# Substitutions at the interface of an antibody Fv with a Mycobacteriaceae tryptophanase

Target tryptophanase sequence, possibly a single domain: MDDRAESDLAWELADLISPALTDRDRSRFYAAIGSGECYTAIDTALQTMAQQGAPITSELITKLTEWLGAYAHSADAPRLHELLRVIKSAGSAPRA

Starting Fv sequence: VH: QVQLVQSGAEVKKPGASVKVSCKASGYTFTRHPLHWVRQAPGQGLEWMGRIFTYSGDAKYAPRLQDRVTMTRDTSTSTVYMELSSLRSEDTAVYYCARLLVNNSNTTAVWGQGTTVTVSS VL: DVVMTQSPLSLPVTLGQPASISCKSSQSLYLEFLSDNLNWFQQRPGQSPRRLIYKADYRDSGVPDRFSGSGSGTDFTLKISRVEAEDVGVYYCMQDLQYPYTFGQGTRLEIK

Co-folded model of the target and the binder:
Amino acid sequence: MDDRAESDLAWELADLISPALTDRDRSRFYAAIGSGECYTAIDTALQTMAQQGAPITSELITKLTEWLGAYAHSADAPRLHELLRVIKSAGSAPRA
Amino acid sequence: QVQLVQSGAEVKKPGASVKVSCKASGYTFTRHPLHWVRQAPGQGLEWMGRIFTYSGDAKYAPRLQDRVTMTRDTSTSTVYMELSSLRSEDTAVYYCARLLVNNSNTTAVWGQGTTVTVSS
Amino acid sequence: DVVMTQSPLSLPVTLGQPASISCKSSQSLYLEFLSDNLNWFQQRPGQSPRRLIYKADYRDSGVPDRFSGSGSGTDFTLKISRVEAEDVGVYYCMQDLQYPYTFGQGTRLEIK
């Protein structure tokens, strides 16, 4: 995933979690993305989403999976994969 | 009004199981996880786990993981906590709670508590 | 597990005077670019806990403004600017950065 695609993903996640943030946190978070801290912002957004347990679109799951693939060698990768697993599980309808 | 209403007090023998219910009202049940916290007599608070109410996915405190099961029923907006192989040290008040609040529009809410007494 | 340590564990206070409770965590509760994941709860005798403060310094709805939270990283403080009789109870800090969520031991506030 290139830098532009990573930045776009960070902005999309910020908009998604924004209603659950305080005004101060919202301002800080958007400012961090605007200054180029996209990887760390995505990590923080995933941690927030994993605690919320809200539904998530299949399109966003695909983007997050691609993003994580670009960081498969990272020491963070196992933790980030677990966050995504929790986010997917929380957003899935129960199986019959 | 946001409320969490729990089932009544239980008296159990060691080795038995207990299942406590927590019925939610006044908010969209599936949009907020519910947590269970217990408090032994005269003691502090211990987090037991949480359940995502939409999916039913649960995460448990490692200390209790082998004995606790959390489930929910979206049709009745109710969560359940079952604790098996009860011991006297499981005597406590058990609370359900909505804990995660990240903005000014959503407050934390606790149930009234359910006393579980384990005695021989 | 993140260990939460409160001090003092017992806090006798004169009515109308300020009170201060310390909570220290074994690791930083800061989530990068967001606020610290530290909560304060009040438990009055015989009642369920009630949240006072979230994200270290935000007052929950309906909480009187004599309660304030401060601190960051690993060191946090709950202050009551002027203690009232209704403030008797046990106060707990709790971290919600990572599972398992953990509470401090509690601080018992009493009117002397």
């Amino acid at each position: 995933m290139d830098d532009r695609a990573e930045s776009d993903l960070a902005w999309e996640l910020a908009d998604l979690i924004s209603p659950a943030l305080t005004d101060r946190d919202r301002s800080r978070f958007y400012a961090a993305i605007g200054s180029g801290e996209c990887y760390t912002a995505i990590d923080t957004a995933l941690q927030t989403m994993a605690q919320q347990g809200a539904p998530i679109t299949s399109e966003l799951i695909t983007k997050l999976t691609e993003w994580l693939g670009a960081y498969a060698h990272s020491a963070d990768a196992p933790r980030l994969h677990e966050l995504l697993r929790v986010i997917k599980s929380a957003g899935s309808a129960p199986r019959a | 009004q946001v409320q969490l209403v729990q089932s009544g007090a239980e008296v159990k023998k060691p080795g038995a199981s207990v299942k406590v219910s927590c019925k939610a009202s006044g908010y969209t049940f599936t949009r907020h996880p519910l947590h269970w916290v217990r408090q032994a007599p005269g003691q502090g608070l211990e987090w037991m786990g949480r359940i995502f109410t939409y999916s039913g996915d649960a995460k448990y405190a490692p200390r209790l993981q082998d004995r606790v099961t959390m489930t929910r029923d979206t049709s009745t907006s109710t969560v359940y906590m079952e604790l098996s192989s009860l011991r006297s040290e499981d005597t406590a008040v058990y609370y359900c709670a909505r804990l995660l609040v990240n903005n000014s529009n959503t407050t934390a809410v606790w149930g009234q508590g359910t006393t579980v007494t384990v005695s021989s | 597990d993140v260990v939460m340590t409160q001090s003092p564990l017992s806090l006798p206070v004169t009515l109308g005077q300020p009170a201060s409770i310390s909570c220290k965590s074994s690791q930083s509760l800061y989530l990068e670019f967001l606020s610290d994941n530290l909560n304060w709860f009040q438990q009055r005798p015989g009642q369920s806990p009630r949240r006072l403060i979230y994200k270290a310094d935000y007052r929950d709805s309906g909480v009187p403004d004599r309660f304030s939270g401060s601190g960051s990283g690993t060191d946090f403080t709950l202050k009551i600017s002027r203690v009232e009789a209704e403030d008797v109870g046990v106060y707990y800090c709790m971290q919600d950065l990572q599972y398992p969520y953990t509470f401090g031991q509690g601080t018992r506030l009493e009117i002397k």

The site is largely helical, spanning target residues P19 to A32, T40 to P55 and a segment near the C terminus. In the starting design, light-chain CDR-L1 lies against target F29, A32, T40 and T44, while polar light-chain groups engage target R24, D25 and Q51. Heavy-chain CDR-H2 covers target G53, P55 and the stretch around A90. Residues are numbered sequentially along each chain, without an antibody numbering scheme.

All structures and changes in binding described here are computed predictions rather than measurements. Each trial makes one substitution in the running best and is compared with it.

## 1. Light-chain L34K

Light-chain L34, in CDR-L1, rests against target L21, D25, F29 and T44. With lysine in its place, the design ranks lower than the start, and leucine stays. The lysine forms a hydrogen bond to target Q51 but gives up L21 and F29, and neighbouring light-chain L31 and F33 also lose packing. A charged side chain probably suits this partly hydrophobic patch poorly.

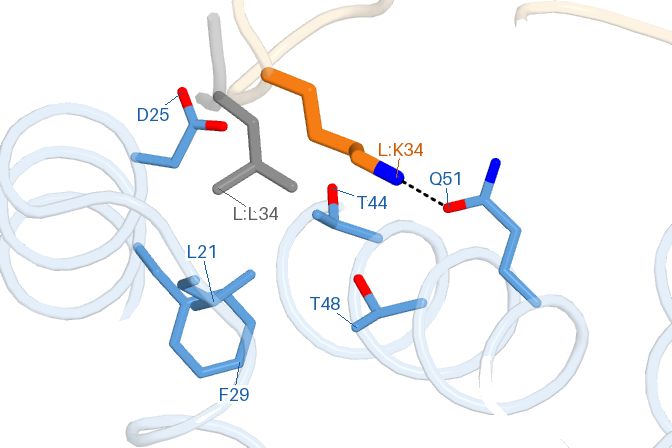
Light-chain L34K, with the old side chain in gray, the new one in orange and target L21, D25, F29, T44, T48 and Q51 in blue. Throughout, dashed lines are the polar contacts of just the one model drawn; some don't hold up in repeat predictions, and the text doesn't count them.

## 2. Light-chain Q98H

Histidine replaces light-chain Q98, a CDR-L3 residue that only grazes target Q51. The variant ranks about level with the running best and is not carried forward. Histidine makes no stable contact with the target, which suggests that little depends on this marginal interaction.

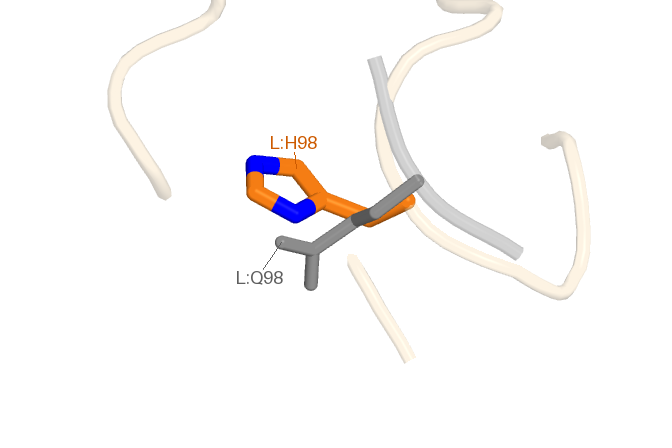
Light-chain Q98H, with no target residue near enough to be drawn.

## 3. Light-chain E32N

Light-chain E32, in CDR-L1, lies against target T40 and hydrogen-bonds through its backbone to target T44. The asparagine variant is predicted to bind better and becomes the running best. N32 keeps the T40 contact and bonds to T44 through its side chain. Nearby, light-chain F33 exchanges target E37 for R28 and light-chain L34 loses some packing, while heavy-chain P33 and S55 gain contacts. A short, neutral amide may be a better partner for the threonine hydroxyl, although the wider rearrangement could also contribute.

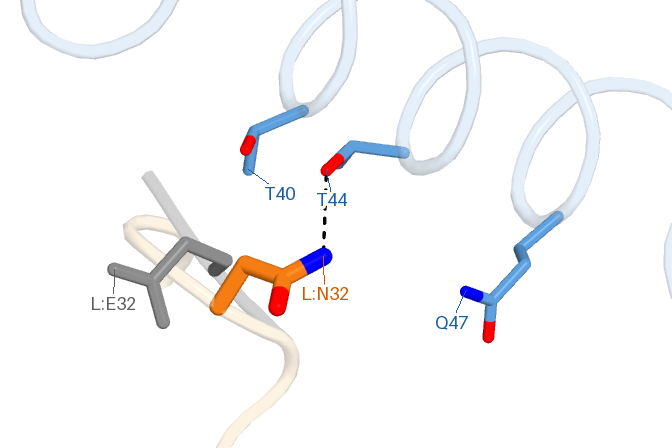
Light-chain E32N beside target T40, T44 and Q47.

## 4. Light-chain N32D

Light-chain N32, now touching target T40 and bonded to T44, is changed to aspartate. This design scores below the running best, so asparagine is retained. Aspartate preserves both contacts, though the backbone of light-chain K55 loses its hydrogen bond to target R24. Since aspartate and asparagine are nearly identical in shape, and glutamate also ranks below asparagine, negative charge is the likely liability.

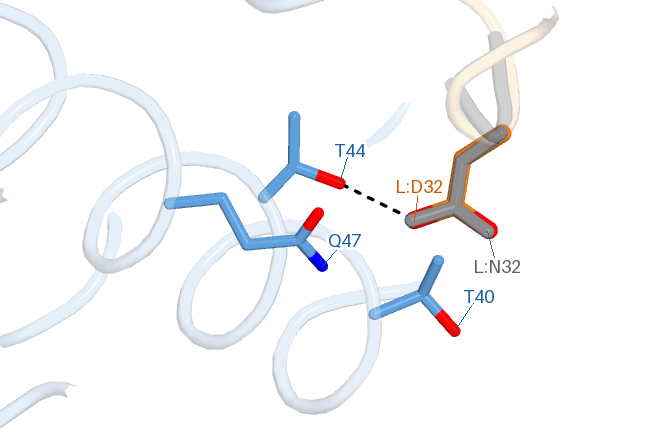
Light-chain N32D with target T40, T44 and Q47.

## 5. Heavy-chain Y54N

Heavy-chain Y54, in CDR-H2, spreads over the target loop residues P55, G91, S92 and A93. Substituting asparagine leaves predicted binding essentially unchanged, and tyrosine is kept. The ring's packing disappears, and N54 bonds to the backbone of target A90 as heavy-chain S55 loses its own bond there. The new interaction may compensate, or the packing against these loops may be worth little.

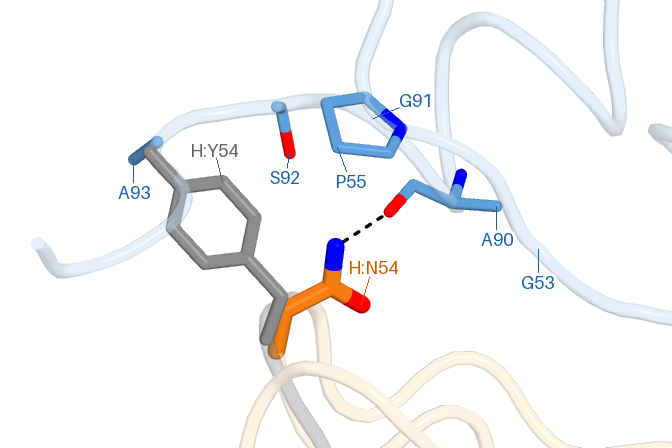
Heavy-chain Y54N among target G53, P55 and A90 to A93.

## 6. Heavy-chain R31S

Serine takes the place of heavy-chain R31, which brushes target Q52 from CDR-H1. The two designs score about the same, and the running best stands. Serine has no lasting target contact, and heavy-chain L100 loses its packing with target Q51. Neither the length nor the charge of the arginine appears important.

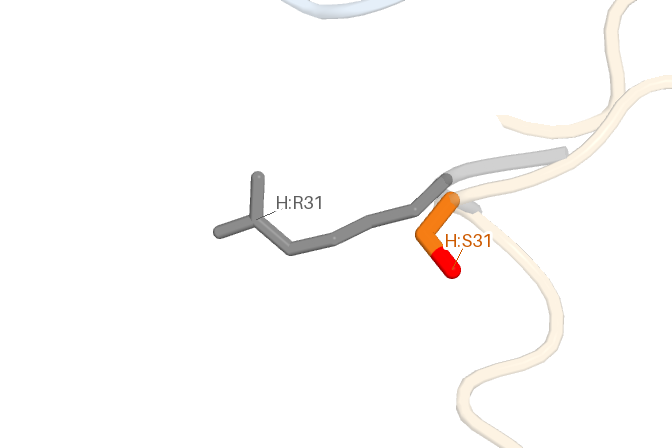
Heavy-chain R31S, with no target residue within drawing distance.

## 7. Light-chain Y99P

Light-chain Y99, in CDR-L3, makes glancing contact with target A50 and Q51. Proline here produces no clear change in rank and is not adopted. It has no steady contact with the target. The loop seems to tolerate both the loss of the aromatic ring and a more constrained backbone.

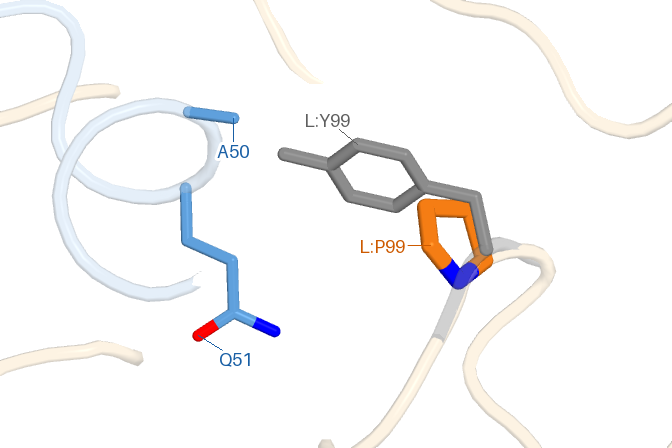
Light-chain Y99P near target A50 and Q51.

## 8. Light-chain N32G

Glycine removes the side chain of light-chain N32, which meets target T40 and hydrogen-bonds to T44. The variant is predicted to bind worse and is set aside. Only a faint contact with T44 remains, and glycine may also loosen the loop. Taken with the acidic variants, this suggests that neutrality alone is insufficient and that the asparagine side chain itself contributes.

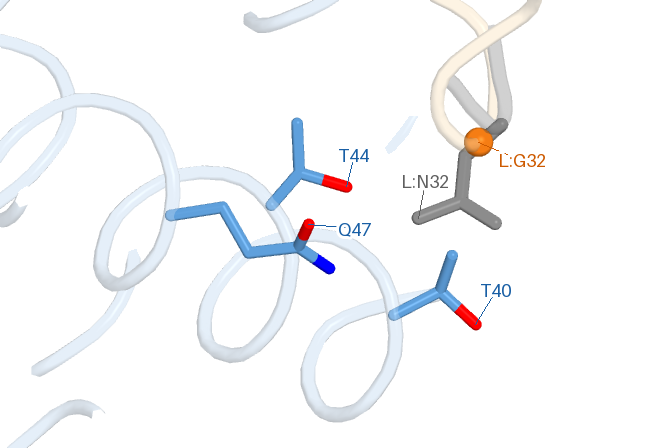
Light-chain N32G opposite target T40, T44 and Q47.

## 9. Heavy-chain N103D

In the running best, heavy-chain N103 of CDR-H3 hydrogen-bonds to the backbone of target P19. An aspartate at this position ranks about equally, so asparagine remains. The bond is lost, leaving slight contact with target P19 and A20. A hydrogen bond at the rim of a site competes with water, which may explain why this one is dispensable.

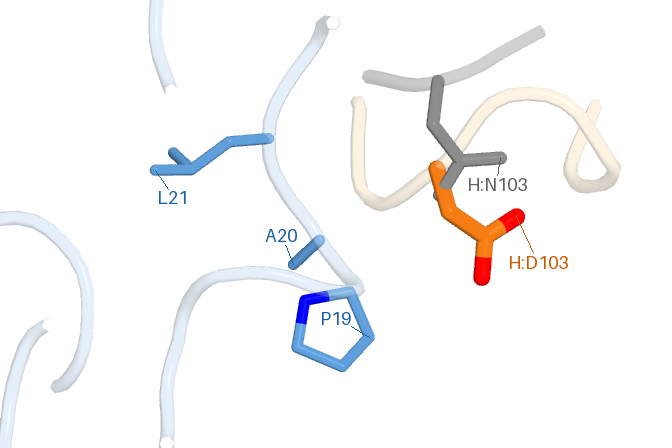
Heavy-chain N103D alongside target P19, A20 and L21.

## 10. Heavy-chain S55D

Heavy-chain S55, in CDR-H2, sits against target A90 and bonds to its backbone. The aspartate variant ranks lower and is discarded. D55 bonds to target S89 instead, while heavy-chain F52 loses target Q52 and A90, and heavy-chain Y54 loses target S92. A carboxylate is larger than a hydroxyl and cannot donate a hydrogen bond, so it plausibly disturbs the close fit of the loop.

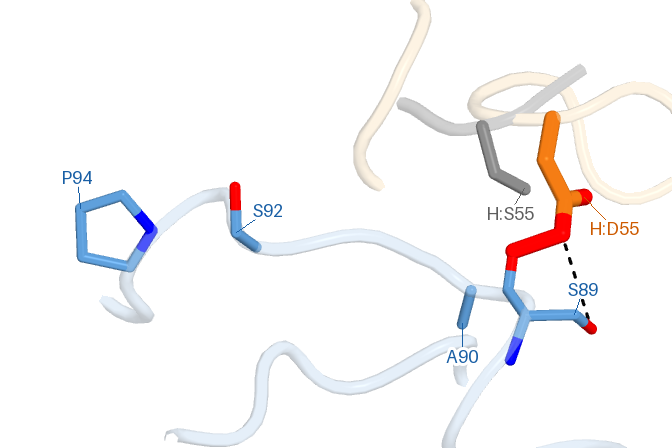
Heavy-chain S55D with target S89, A90, S92 and P94.

## 11. Heavy-chain Y54M

Methionine replaces heavy-chain Y54, whose ring covers target P55 and G91 to A93. The design scores on a par with the running best, and tyrosine again stays. Methionine merely skims target A90 to A93. Because both a polar and a hydrophobic replacement shed the ring's packing without a clear penalty, that packing probably adds less than its extent suggests.

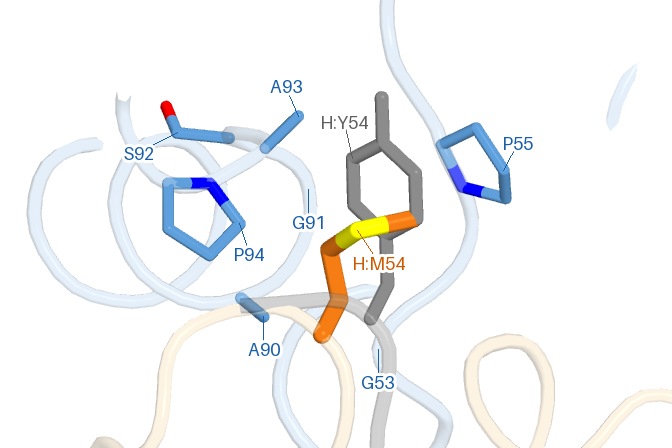
Heavy-chain Y54M among target G53, P55 and A90 to P94.

## 12. Heavy-chain N102Y

Heavy-chain N102, in CDR-H3, shares a backbone-to-backbone hydrogen bond with target T22. With tyrosine here, the design scores above the running best and replaces it. That bond is gone, and the tyrosine only lightly contacts target A20, L21, T22 and Q52. Elsewhere, light-chain L34 regains target F29, while heavy-chain S55 loses its bond to target A90. The ring may fill loose space, but the contacts do not clearly explain the gain.

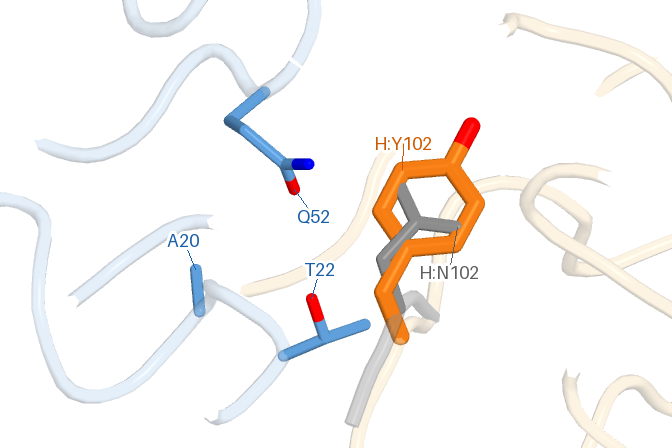
Heavy-chain N102Y near target A20, T22 and Q52.

## 13. Heavy-chain D57E

Heavy-chain D57, in CDR-H2 and by now only in slight contact with target S89, is lengthened to glutamate. Predicted binding is about the same, and the substitution is not kept. E57 forms a salt bridge with target R85 and a hydrogen bond to S89. The cost of desolvating and ordering flexible charged side chains may cancel the benefit of these contacts.

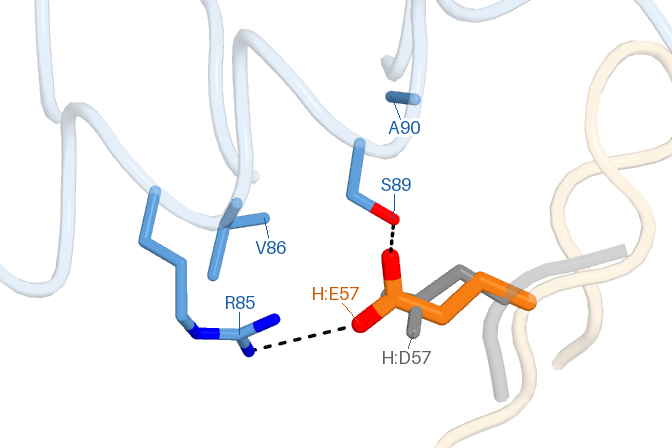
Heavy-chain D57E with target R85, V86, S89 and A90.

## 14. Light-chain F33Y

Light-chain F33, in CDR-L1, nestles among target R28, F29, A32, T40, A41 and T44. When it becomes tyrosine, the design is predicted to bind worse, so phenylalanine is retained. Y33 keeps A32 and T40 and bonds through its backbone to R28, but loses F29, A41 and T44. Light-chain L97 and Y101 also lose their hydrogen bonds to target Q51. The added hydroxyl probably fits poorly in this snug, largely nonpolar pocket and shifts the light chain.

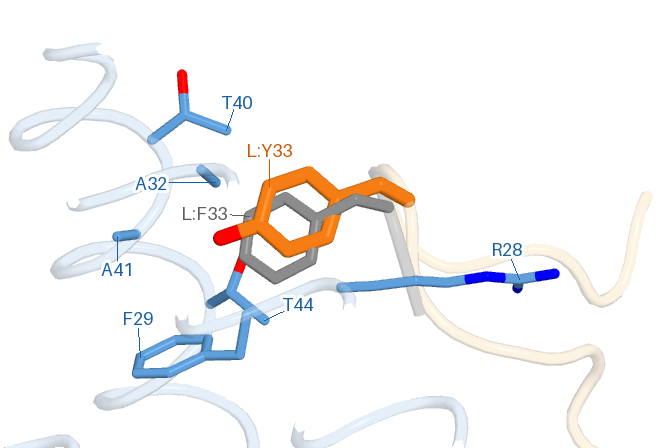
Light-chain F33Y among target R28, F29, A32, T40, A41 and T44.

## 15. Heavy-chain R50F

Phenylalanine replaces heavy-chain R50, a CDR-H2 residue that just reaches target V86. The variant ranks lower, and arginine stays. F50 makes no consistent target contact, and light-chain L34 loses its packing with target F29. Direct contacts explain little here, and the arginine may instead help to position the surrounding loops.

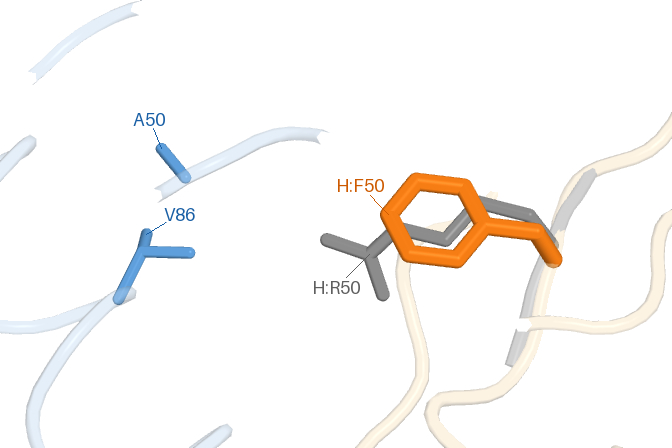
Heavy-chain R50F with target A50 and V86.

## 16. Light-chain Y30Q

Light-chain Y30, in CDR-L1, has no stable contact with the target and is changed to glutamine. This design ranks higher and becomes the running best. Q30 makes only a marginal contact with target R28, too little to account for the result. An indirect effect on the conformation of CDR-L1 is possible.

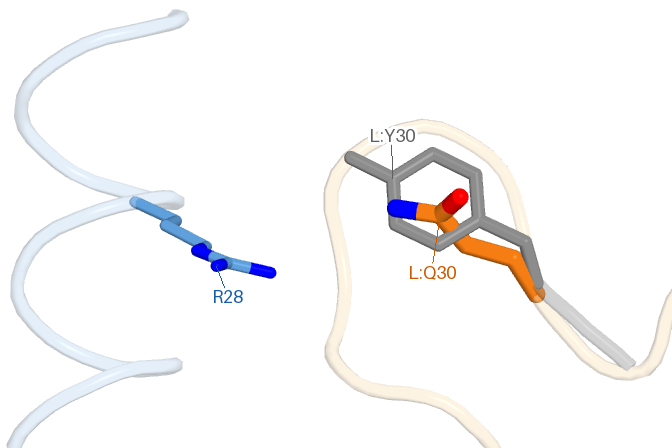
Light-chain Y30Q near target R28.

## The final design and the preferences of the site

The best design overall carries light-chain Y30Q and E32N together with heavy-chain N102Y. It ranks far higher than the start, and its interface is predicted with confidence.

Final Fv sequence: VH: QVQLVQSGAEVKKPGASVKVSCKASGYTFTRHPLHWVRQAPGQGLEWMGRIFTYSGDAKYAPRLQDRVTMTRDTSTSTVYMELSSLRSEDTAVYYCARLLVYNSNTTAVWGQGTTVTVSS VL: DVVMTQSPLSLPVTLGQPASISCKSSQSLQLNFLSDNLNWFQQRPGQSPRRLIYKADYRDSGVPDRFSGSGSGTDFTLKISRVEAEDVGVYYCMQDLQYPYTFGQGTRLEIK

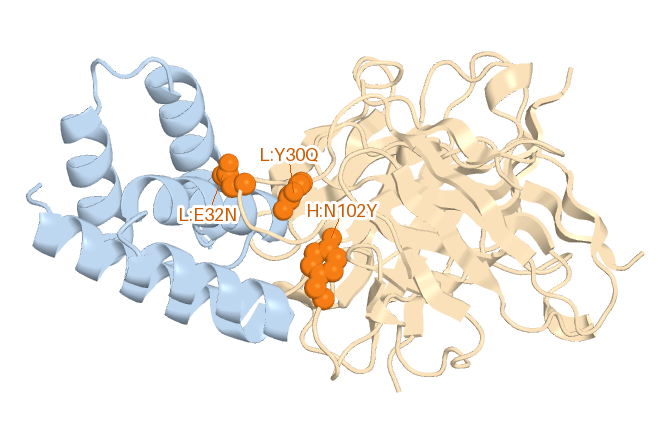
The final complex, with the target in pale blue, the Fv in pale orange and the side chains that differ from the start as orange spheres.

The predictions favor a binder anchored by CDR-L1. Light-chain position 33 is best served by phenylalanine, set among target F29, A32 and A41, with a hydrophobic leucine beside it at 34 and a neutral amide at 32 to bond with target T44. Around this core, light-chain S35, K55, D57 and Y58 engage the charged patch of target R24 and D25, and light-chain D96, L97 and Y101 hydrogen-bond to target Q51. Heavy-chain F52 lies over target Q51 to G53 and A90. These surrounding positions are not varied, so their importance is inferred from the modelled structure alone.

The predictions also favor a small serine at heavy-chain 55, next to target A90. They prefer arginine at heavy-chain 50, tyrosine at heavy-chain 102 and glutamine at light-chain 30, although each has little direct contact with the target. Heavy-chain 31, 54, 57 and 103 and light-chain 98 and 99 tolerate the replacements tried without gaining from them, even where a salt bridge is added. On the computed evidence, the changes to avoid are an acid or glycine at light-chain 32, a ring hydroxyl at light-chain 33, lysine at light-chain 34, aspartate at heavy-chain 55 and phenylalanine at heavy-chain 50.